# A minibinder against a Streptomyces monooxygenase reductase

The target was the 3-hydroxy-9,10-secoandrosta-1,3,5(10)-triene-9,17-dione monooxygenase reductase component from Streptomyces.

Target sequence: MSPSMPAEPGSCAVEIADKAVPVHEYKQFAGSFLTGVAVVTARDLDGDHGCTVSSLSSVSLDPSLMLVCLHRMSQTLRVIERTGRFAVSLLAQGEQATRTALAFARPGRDAFDQVTLERSPAGLALSPLAVAQAELTVQALHDGGDHTIVLGTPVWTSADDGVPLAYWRSRFLS

Starting binder: MSYSFEEVMEQIRERLMEVAEEHGIAPEMVDRFIEEHIEYSNLPGLQFTEEQTREIVRQQAKNFLAEYAKWKAKNQ

Predicted complex (target, then binder):
């Protein structure tokens, strides 16, 4: 690494840093953006798969598109890649919904033994502790570093009244 | 004391390697279990308490032995 500092009097060089900030600084910034909390599910011959995410966004209205970002090591992602279909439950505020979010946030696959489920039209797992639910077909997959960006077209949705579960600075807001 | 997702994964791996040795299970079965049965969330900065971590680790050790038993019966 070589500094490119000017050596001569009267010289003024402004260097613009193009290097990404340290990860801990980025985590502080990223965590300051309030999000909802979603459980993403998929289903194959081995059964249900699911994980909790805050990395969800509406992308487009024409066509209707949303995205979720899933870790490259995620089994839920592998199932989505193979089947082309997934479901999303946007969790409601409340103690049981928070426990659901935590159950699907743990590294194991034990969450489905701990929660009550509903089914989408194609049989995908949905949480009934949700303010909204959707079933989607995969439109595209894009690299996102250590995650994959999944673009999906909603093919079925349900939405209710209620207050969403929020996530902010590593905390579930009640 | 709290642990990140990565720290919990380190504790799981360590415990599974101990259990594998105790039961005469090849170490590559630990890697296979982690690859096939561990799920990843995307909640930045999530932490687990010491109590939660102990329970998670205990449960994954139990799951590992159950999955190994299934694999062994299928591959005899």
């Amino acid at each position: 690494m070589s500094p490119s500092m000017p050596a001569e009097p009267g010289s003024c060089a402004v260097e613009i840093a193009d290097k990404a900030v340290p990860v801990h600084e980025y985590k502080q910034f990223a965590g300051s953006f309030l999000t909802g909390v979603a459980v993403v599910t998929a289903r194959d011959l081995d059964g249900d798969h699911g994980c909790t995410v805050s990395s969800l966004s509406s992308v487009s209205l024409d066509p209707s598109l949303m995205l979720v970002c899933l870790h490259r090591m995620s089994q839920t992602l592998r199932v989505i890649e193979r089947t082309g279909r997934f479901a999303v439950s946007l969790l409601a505020q409340g103690e049981q919904a928070t426990r659901t979010a935590l159950a699907f946030a743990r590294p194991g696959r034990d969450a489905f033994d701990q929660v009550t489920l509903e089914r989408s039209p194609a049989g995908l797992a949905l949480s009934p502790l949700a303010v909204a639910q959707a079933e989607l077909t995969v439109q595209a997959l894009h690299d996102g570093g250590d995650h994959t960006i999944v673009l999906g077209t909603p093919v079925w949705t349900s939405a209710d009244d209620g207050v969403p579960l929020a996530y902010w600075r590593s905390r579930f807001l009640s | 004391m709290s642990y990140s997702f990565e720290e919990v994964m380190e504790q799981i791996r360590e415990r599974l390697m101990e259990v594998a040795e105790e039961h005469g299970i090849a170490p590559e079965m630990v890697d296979r279990f982690i690859e096939e049965h561990i799920e990843y969330s995307n909640l930045p900065g999530l932490q687990f308490t010491e109590e939660q971590t102990r329970e998670i680790v205990r449960q994954q050790a139990k799951n590992f032995l159950a999955e190994y038993a299934k694999w062994k019966a299928k591959n005899q």

Everything said here about structure and binding comes from computational prediction rather than measurement.

## The binder's loop and helix 2

The first mutant changed leucine 43 to arginine and glycine 45 to arginine, in the loop after helix 2, and its predicted grip was far looser than the starting template's. Leu43 had nestled against the target's Thr52, Ser54, Tyr167 and Phe172, whereas Arg43 reached only Ser55. Arg45 lay against target Lys27 and traded a backbone hydrogen bond to Ser170 for one to Tyr167. The partly aromatic patch probably suited a charged side chain poorly.

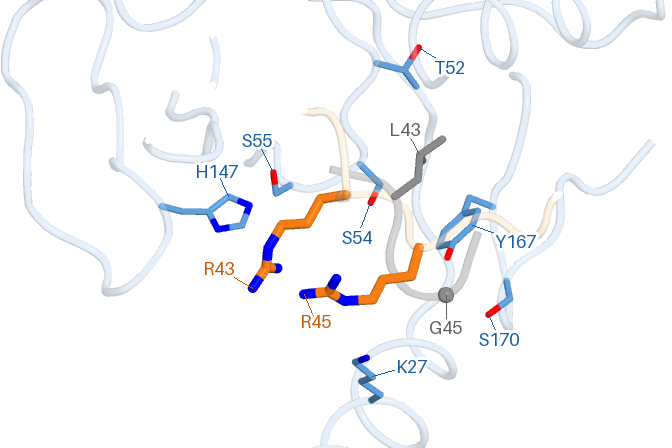
Leucine 43 to arginine and glycine 45 to arginine near target Thr52, Tyr167 and Ser170, with old side chains gray, new ones orange and target residues blue. Each close-up shows one of several predicted models, with close polar atoms joined by dashes; a bond that most other predictions lack is treated as absent in the text.

Given histidine 37 to tryptophan in helix 2 and serine 41 to leucine in the loop, the next mutant was expected to fall far short of the template. Trp37 rested on target Arg109, which histidine had only grazed. Leu41 still touched target Ala105 but could not hydrogen-bond to its backbone as serine had. Neighboring backbone bonds went too, suggesting that the added bulk displaced the loop.

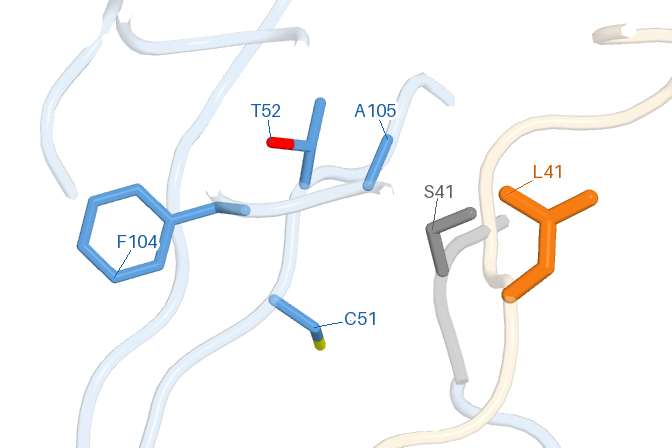
Serine 41 to leucine beside target Phe104 and Ala105.

Swapping glutamate 36 to arginine in helix 2 and tyrosine 40 to leucine in the loop left a weaker predicted binder. Position 36 lost its backbone hydrogen bond to target Arg109, perhaps through repulsion between the arginines. Leu40 kept tyrosine's contacts with target His71 and Met73.

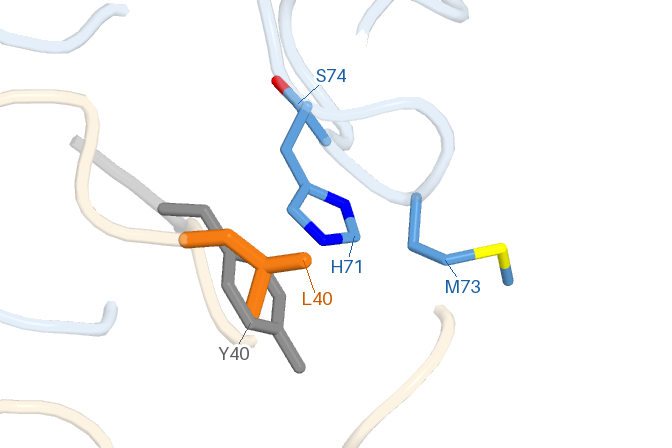
Tyrosine 40 to leucine beside target His71 and Met73.

With glutamate 35 to tyrosine and isoleucine 38 to methionine, where helix 2 meets the loop, the modelled grip was tighter, and this mutant became the template. Position 35 moved its backbone hydrogen bond from target Gln75 to Arg78, and the tyrosine also lay against that arginine, a common partner for aromatic rings. Flexible Met38 extended isoleucine's contact with target Pro107 to Gly108. Either mutation could have supplied the gain.

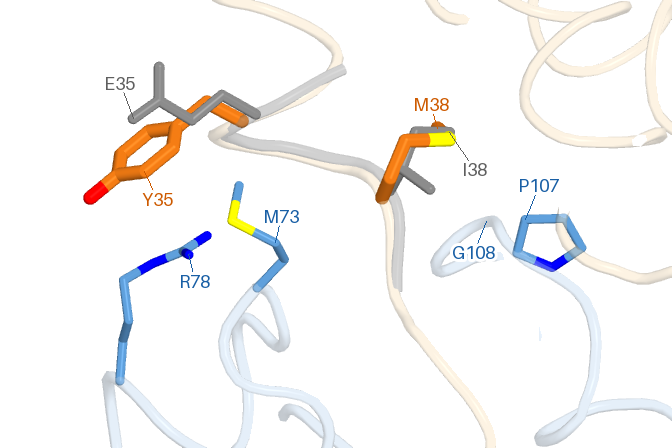
Glutamate 35 to tyrosine and isoleucine 38 to methionine near target Arg78, Pro107 and Gly108.

## Around the target's Thr76 and Pro107

Given glutamate 39 to histidine and leucine 43 to methionine, both in the loop, the mutant was expected to trail the new template. His39 kept glutamate's hydrogen bonding to target Thr76 but left Gly50, Cys51 and Ser74 for His49, Gln75, Gly108 and Arg109. Met43 retained leucine's partners and added target Val37 and Val53. Broader contact was evidently not enough, and the lost Ser74 hydrogen bond may have mattered.

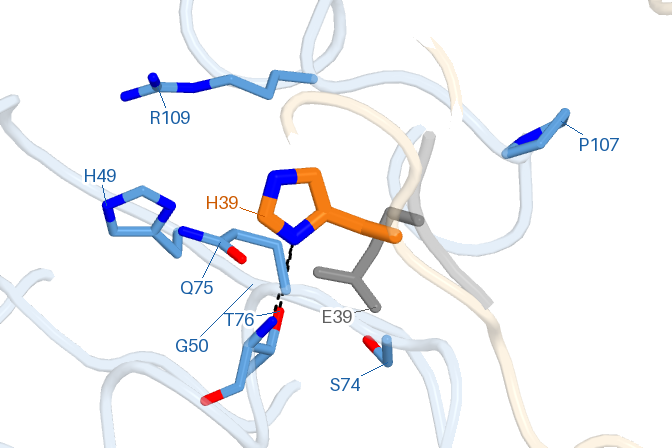
Glutamate 39 to histidine among target His49, Ser74, Thr76 and Arg109.

Changing phenylalanine 5 to isoleucine in helix 1 and methionine 38 back to isoleucine weakened predicted binding. Both positions still met target Pro107, but Ile38 no longer reached Gly108. That fitted a benefit from methionine, although losing the aromatic ring against the proline could also have been responsible.

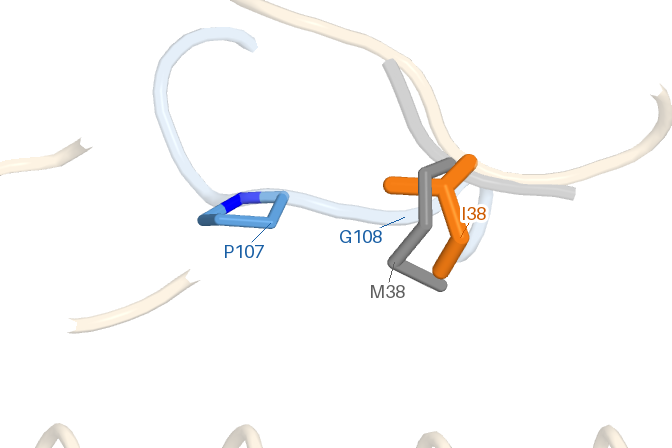
Methionine 38 to isoleucine beside target Pro107 and Gly108.

With glutamate 39 to leucine in the loop and glutamine 52 to aspartate in helix 3, the computed grip was far looser. Leu39 touched target Gly50, Gly108 and Arg109 but gave up the hydrogen bonds to Ser74 and Thr76. Position 52 only brushed target Arg106 before and after, so the missing polar group at 39 was the likelier cause.

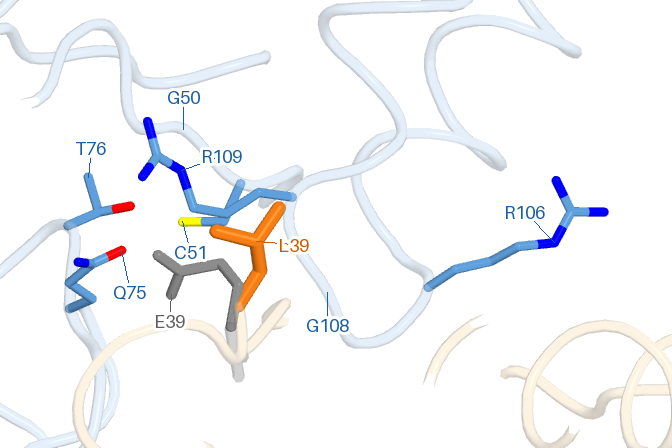
Glutamate 39 to leucine near target Gly50, Thr76 and Arg109.

## The loop along the target's Thr52 and Ser54

Given glutamate 6 to aspartate in helix 1 and asparagine 42 to serine in the loop, the mutant was expected to roughly equal the template, which was retained. Position 6 lost only a marginal contact with target Lys27. Ser42 dropped the hydrogen bond to target Ser55 but kept those to Cys69 and His147, along with the backbone pairing to Thr52 and Ser54. A smaller polar residue apparently sufficed.

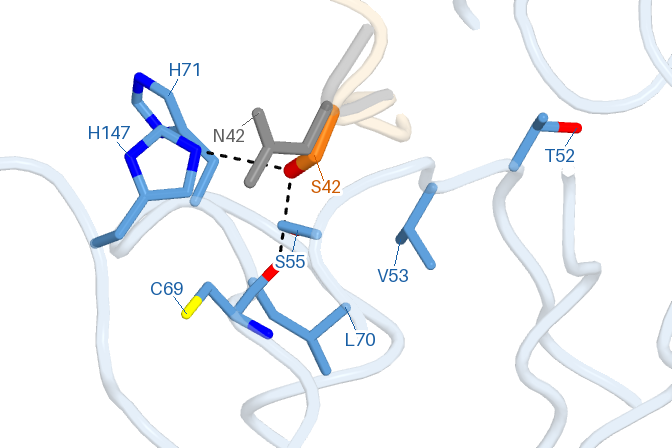
Asparagine 42 to serine among target Thr52, Ser55, Cys69 and His147.

Swapping leucine 43 to glutamate in the loop and glutamine 59 to isoleucine in helix 3 left a much weaker predicted binder. Glu43 hydrogen-bonded to target Ser54 but abandoned Thr52, Tyr167 and Phe172, and binder Asn42 lost its pairing with target Thr52. Position 59 stayed at the fringe of target Asp110. As with arginine, a charge seemed a poor substitute for leucine.

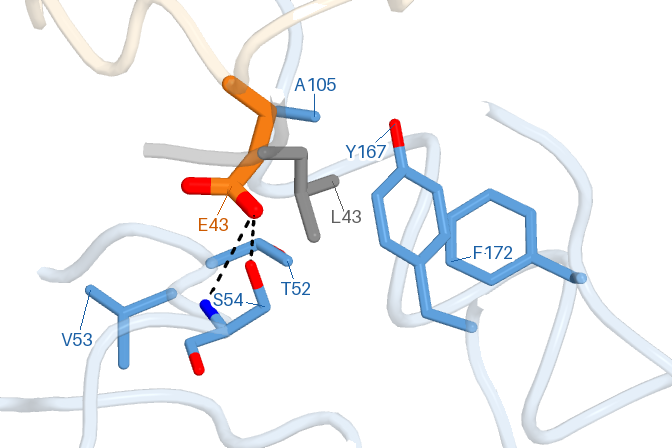
Leucine 43 to glutamate near target Ser54, Tyr167 and Phe172.

With glutamate 39 to arginine and leucine 43 to histidine, the predicted grip was again far looser. Neither new loop residue could be placed reliably, so contacts could not explain the result, though the template's polar and hydrophobic anchors had been replaced together.

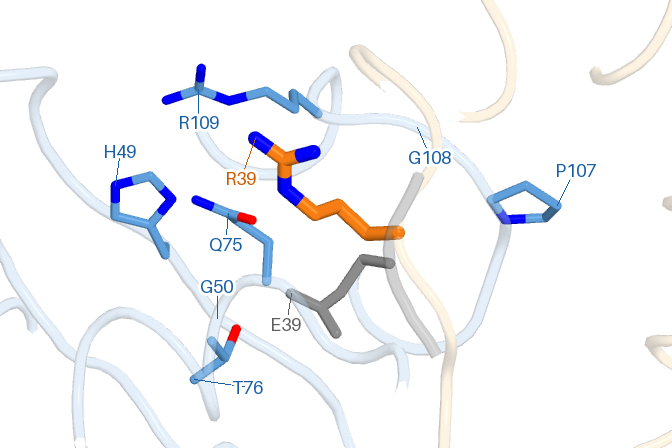
Glutamate 39 to arginine near target Gln75, Thr76 and Arg109.

## The loop beside the target's Ser74

Given glutamate 39 to asparagine in the loop and glutamine 52 to glutamate in helix 3, the mutant was expected to surpass the template, and it took over that role. Asn39 preserved the hydrogen bonds to target Ser74 and Thr76 and added one to the Gln75 backbone. The backbones of binder Met38 and Tyr40 now bonded to target Gln75 and Ser74, respectively. Glu52 remained peripheral to target Arg106, so the shorter amide probably helped by letting the loop settle closer, though it was not tested alone.

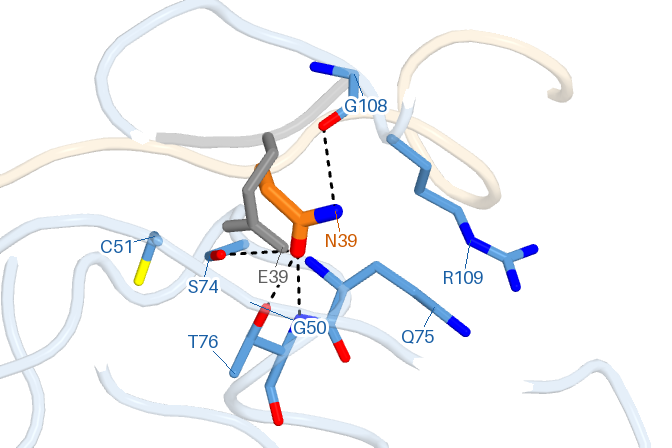
Glutamate 39 to asparagine beside target Ser74, Gln75 and Thr76.

Changing serine 41 to leucine and asparagine 42 to histidine in the loop gave a weaker predicted binder. Leucine again forfeited the hydrogen bond to the target's Ala105 backbone. His42 held target Ser54 and His147 but lost the bonds to Thr52, Ser55 and Cys69, perhaps because its ring was too bulky.

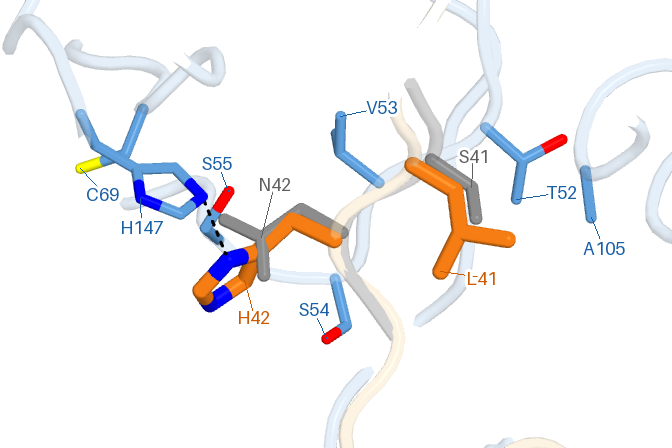
Serine 41 to leucine and asparagine 42 to histidine near target Thr52, Ala105 and His147.

With tyrosine 40 to asparagine in the loop and glutamine 59 to isoleucine in helix 3, the modelled grip loosened. Asn40 kept target His71 but lost Met73 and Ser74, while position 59 still hardly met target Asp110. The tyrosine ring presumably covered this surface better than a small amide could.

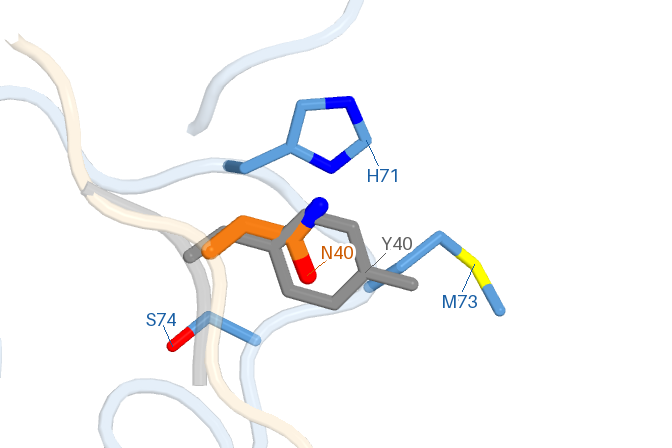
Tyrosine 40 to asparagine beside target His71, Met73 and Ser74.

## Helix 3 and the target's Asp110

Given isoleucine 12 to leucine in helix 1 and glutamine 60 to asparagine in helix 3, the mutant was expected to fall short of the template. Leu12 slipped off target Pro107, and the shorter Asn60 bonded to that proline's backbone instead of to Asp110. A new salt bridge from binder Glu67 to target Arg109 apparently did not compensate.

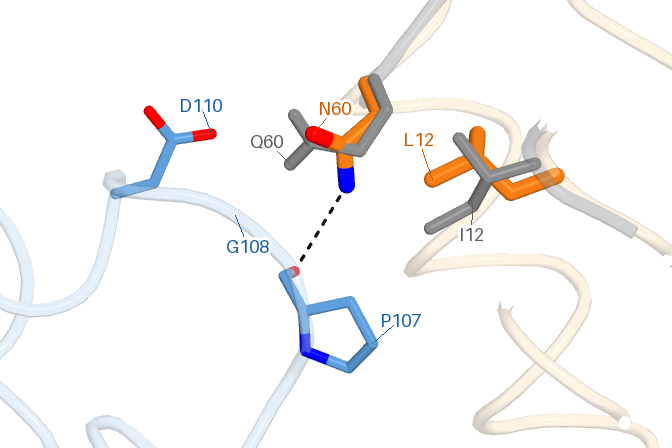
Isoleucine 12 to leucine and glutamine 60 to asparagine near target Pro107 and Asp110.

Swapping phenylalanine 48 to tyrosine in the loop and glutamine 60 to isoleucine in helix 3 also weakened predicted binding. Tyr48 exchanged contact with target Arg106 for a hydrogen bond to the Ala105 backbone. Ile60 leaned on target Pro107 and Gly108 but could not bond to Asp110. Both replacements of Gln60 had thus lost that bond, suggesting that it mattered, although neither came alone.

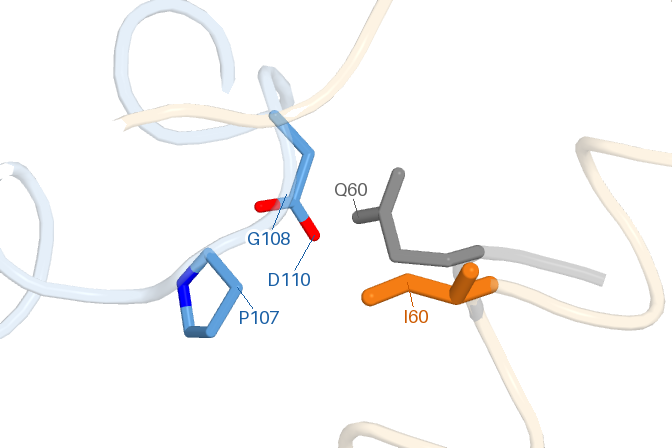
Glutamine 60 to isoleucine near target Pro107, Gly108 and Asp110.

## The loop near the target's Cys51

With asparagine 39 to glycine and serine 41 to lysine, both in the loop, the computed grip was looser. Gly39 had no side chain to bond with target Ser74 and Thr76, and the flanking binder residues lost their backbone bonds to that segment. Lys41 spread across target Cys51, Phe104, Ala105 and Arg106, seemingly without making up the loss.

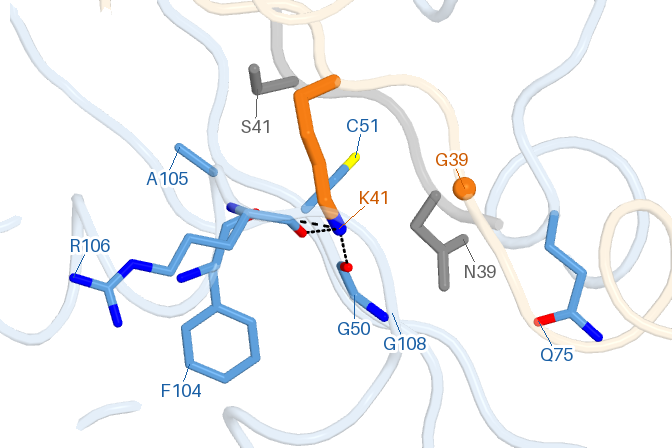
Asparagine 39 to glycine and serine 41 to lysine near target Cys51, Gln75 and Ala105.

Given histidine 37 to glutamate in helix 2 and serine 41 to aspartate in the loop, the mutant was expected to outdo the template, and both mutations were kept. Glu37 formed a salt bridge with target Arg109, which histidine had only skimmed. Asp41 left target Ala105 for Cys51, Leu70 and His71, hydrogen-bonding to the His71 backbone and to Ser74, which binder Asn39 no longer bonded. Charge pairing and a short hydrogen-bond acceptor could each have contributed.

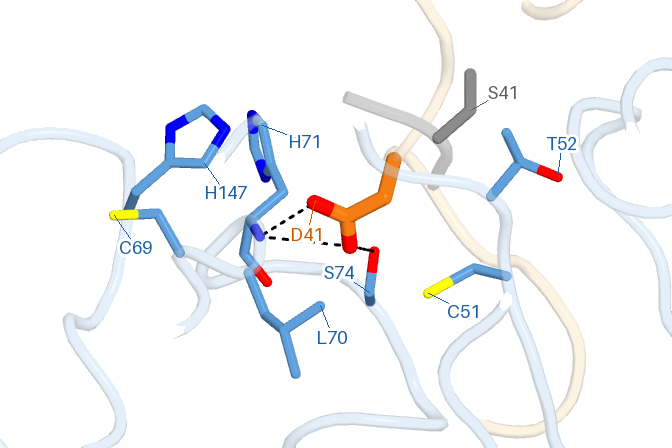
Serine 41 to aspartate among target Cys51, Leu70, His71 and Ser74.

## What the target wants from a binder

That last mutant was the best overall, predicted to bind far better than the start, with a confidently modelled interface. It carried the new Tyr35, Glu37, Met38, Asn39, Asp41 and Glu52.

Final binder: MSYSFEEVMEQIRERLMEVAEEHGIAPEMVDRFIYEEMNYDNLPGLQFTEEETREIVRQQAKNFLAEYAKWKAKNQ

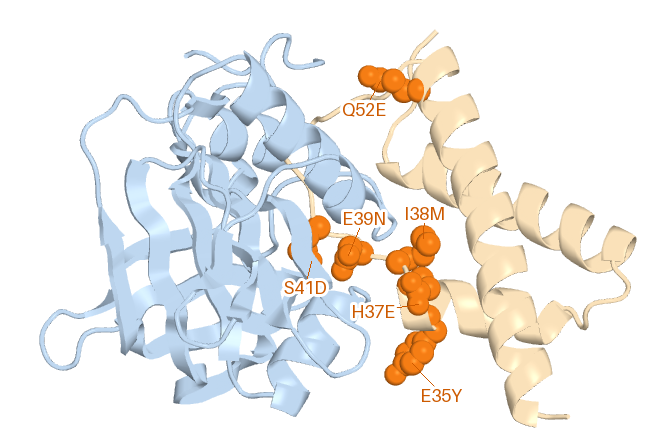
The final complex, with the target pale blue, the binder pale orange and side chains that differ from the start as orange spheres.

The predictions favored a binder loop with compact polar residues: Asn39 against target Thr76, Asp41 against target His71 and Ser74, and asparagine or serine at 42, pairing its backbone with target Thr52. Beside them, they favored tyrosine at 40 over target His71 and Met73, and leucine at 43 against target Tyr167 and Phe172.

Around the loop, the preferred binder covered target Pro107 with hydrophobic Phe5, Met9, Ile12, Met38 and Ile56. It met target Arg78 with aromatic Tyr35, Arg109 with acidic Glu37, and Asp110 with the amides of Gln60 and Asn63.

Because mutations came in pairs, these preferences remain inferences. The predictions argued against charge at binder position 43, bulk at 41 or 42, a large, nonpolar or absent side chain at 39, and trading established hydrogen bonds merely for wider contact.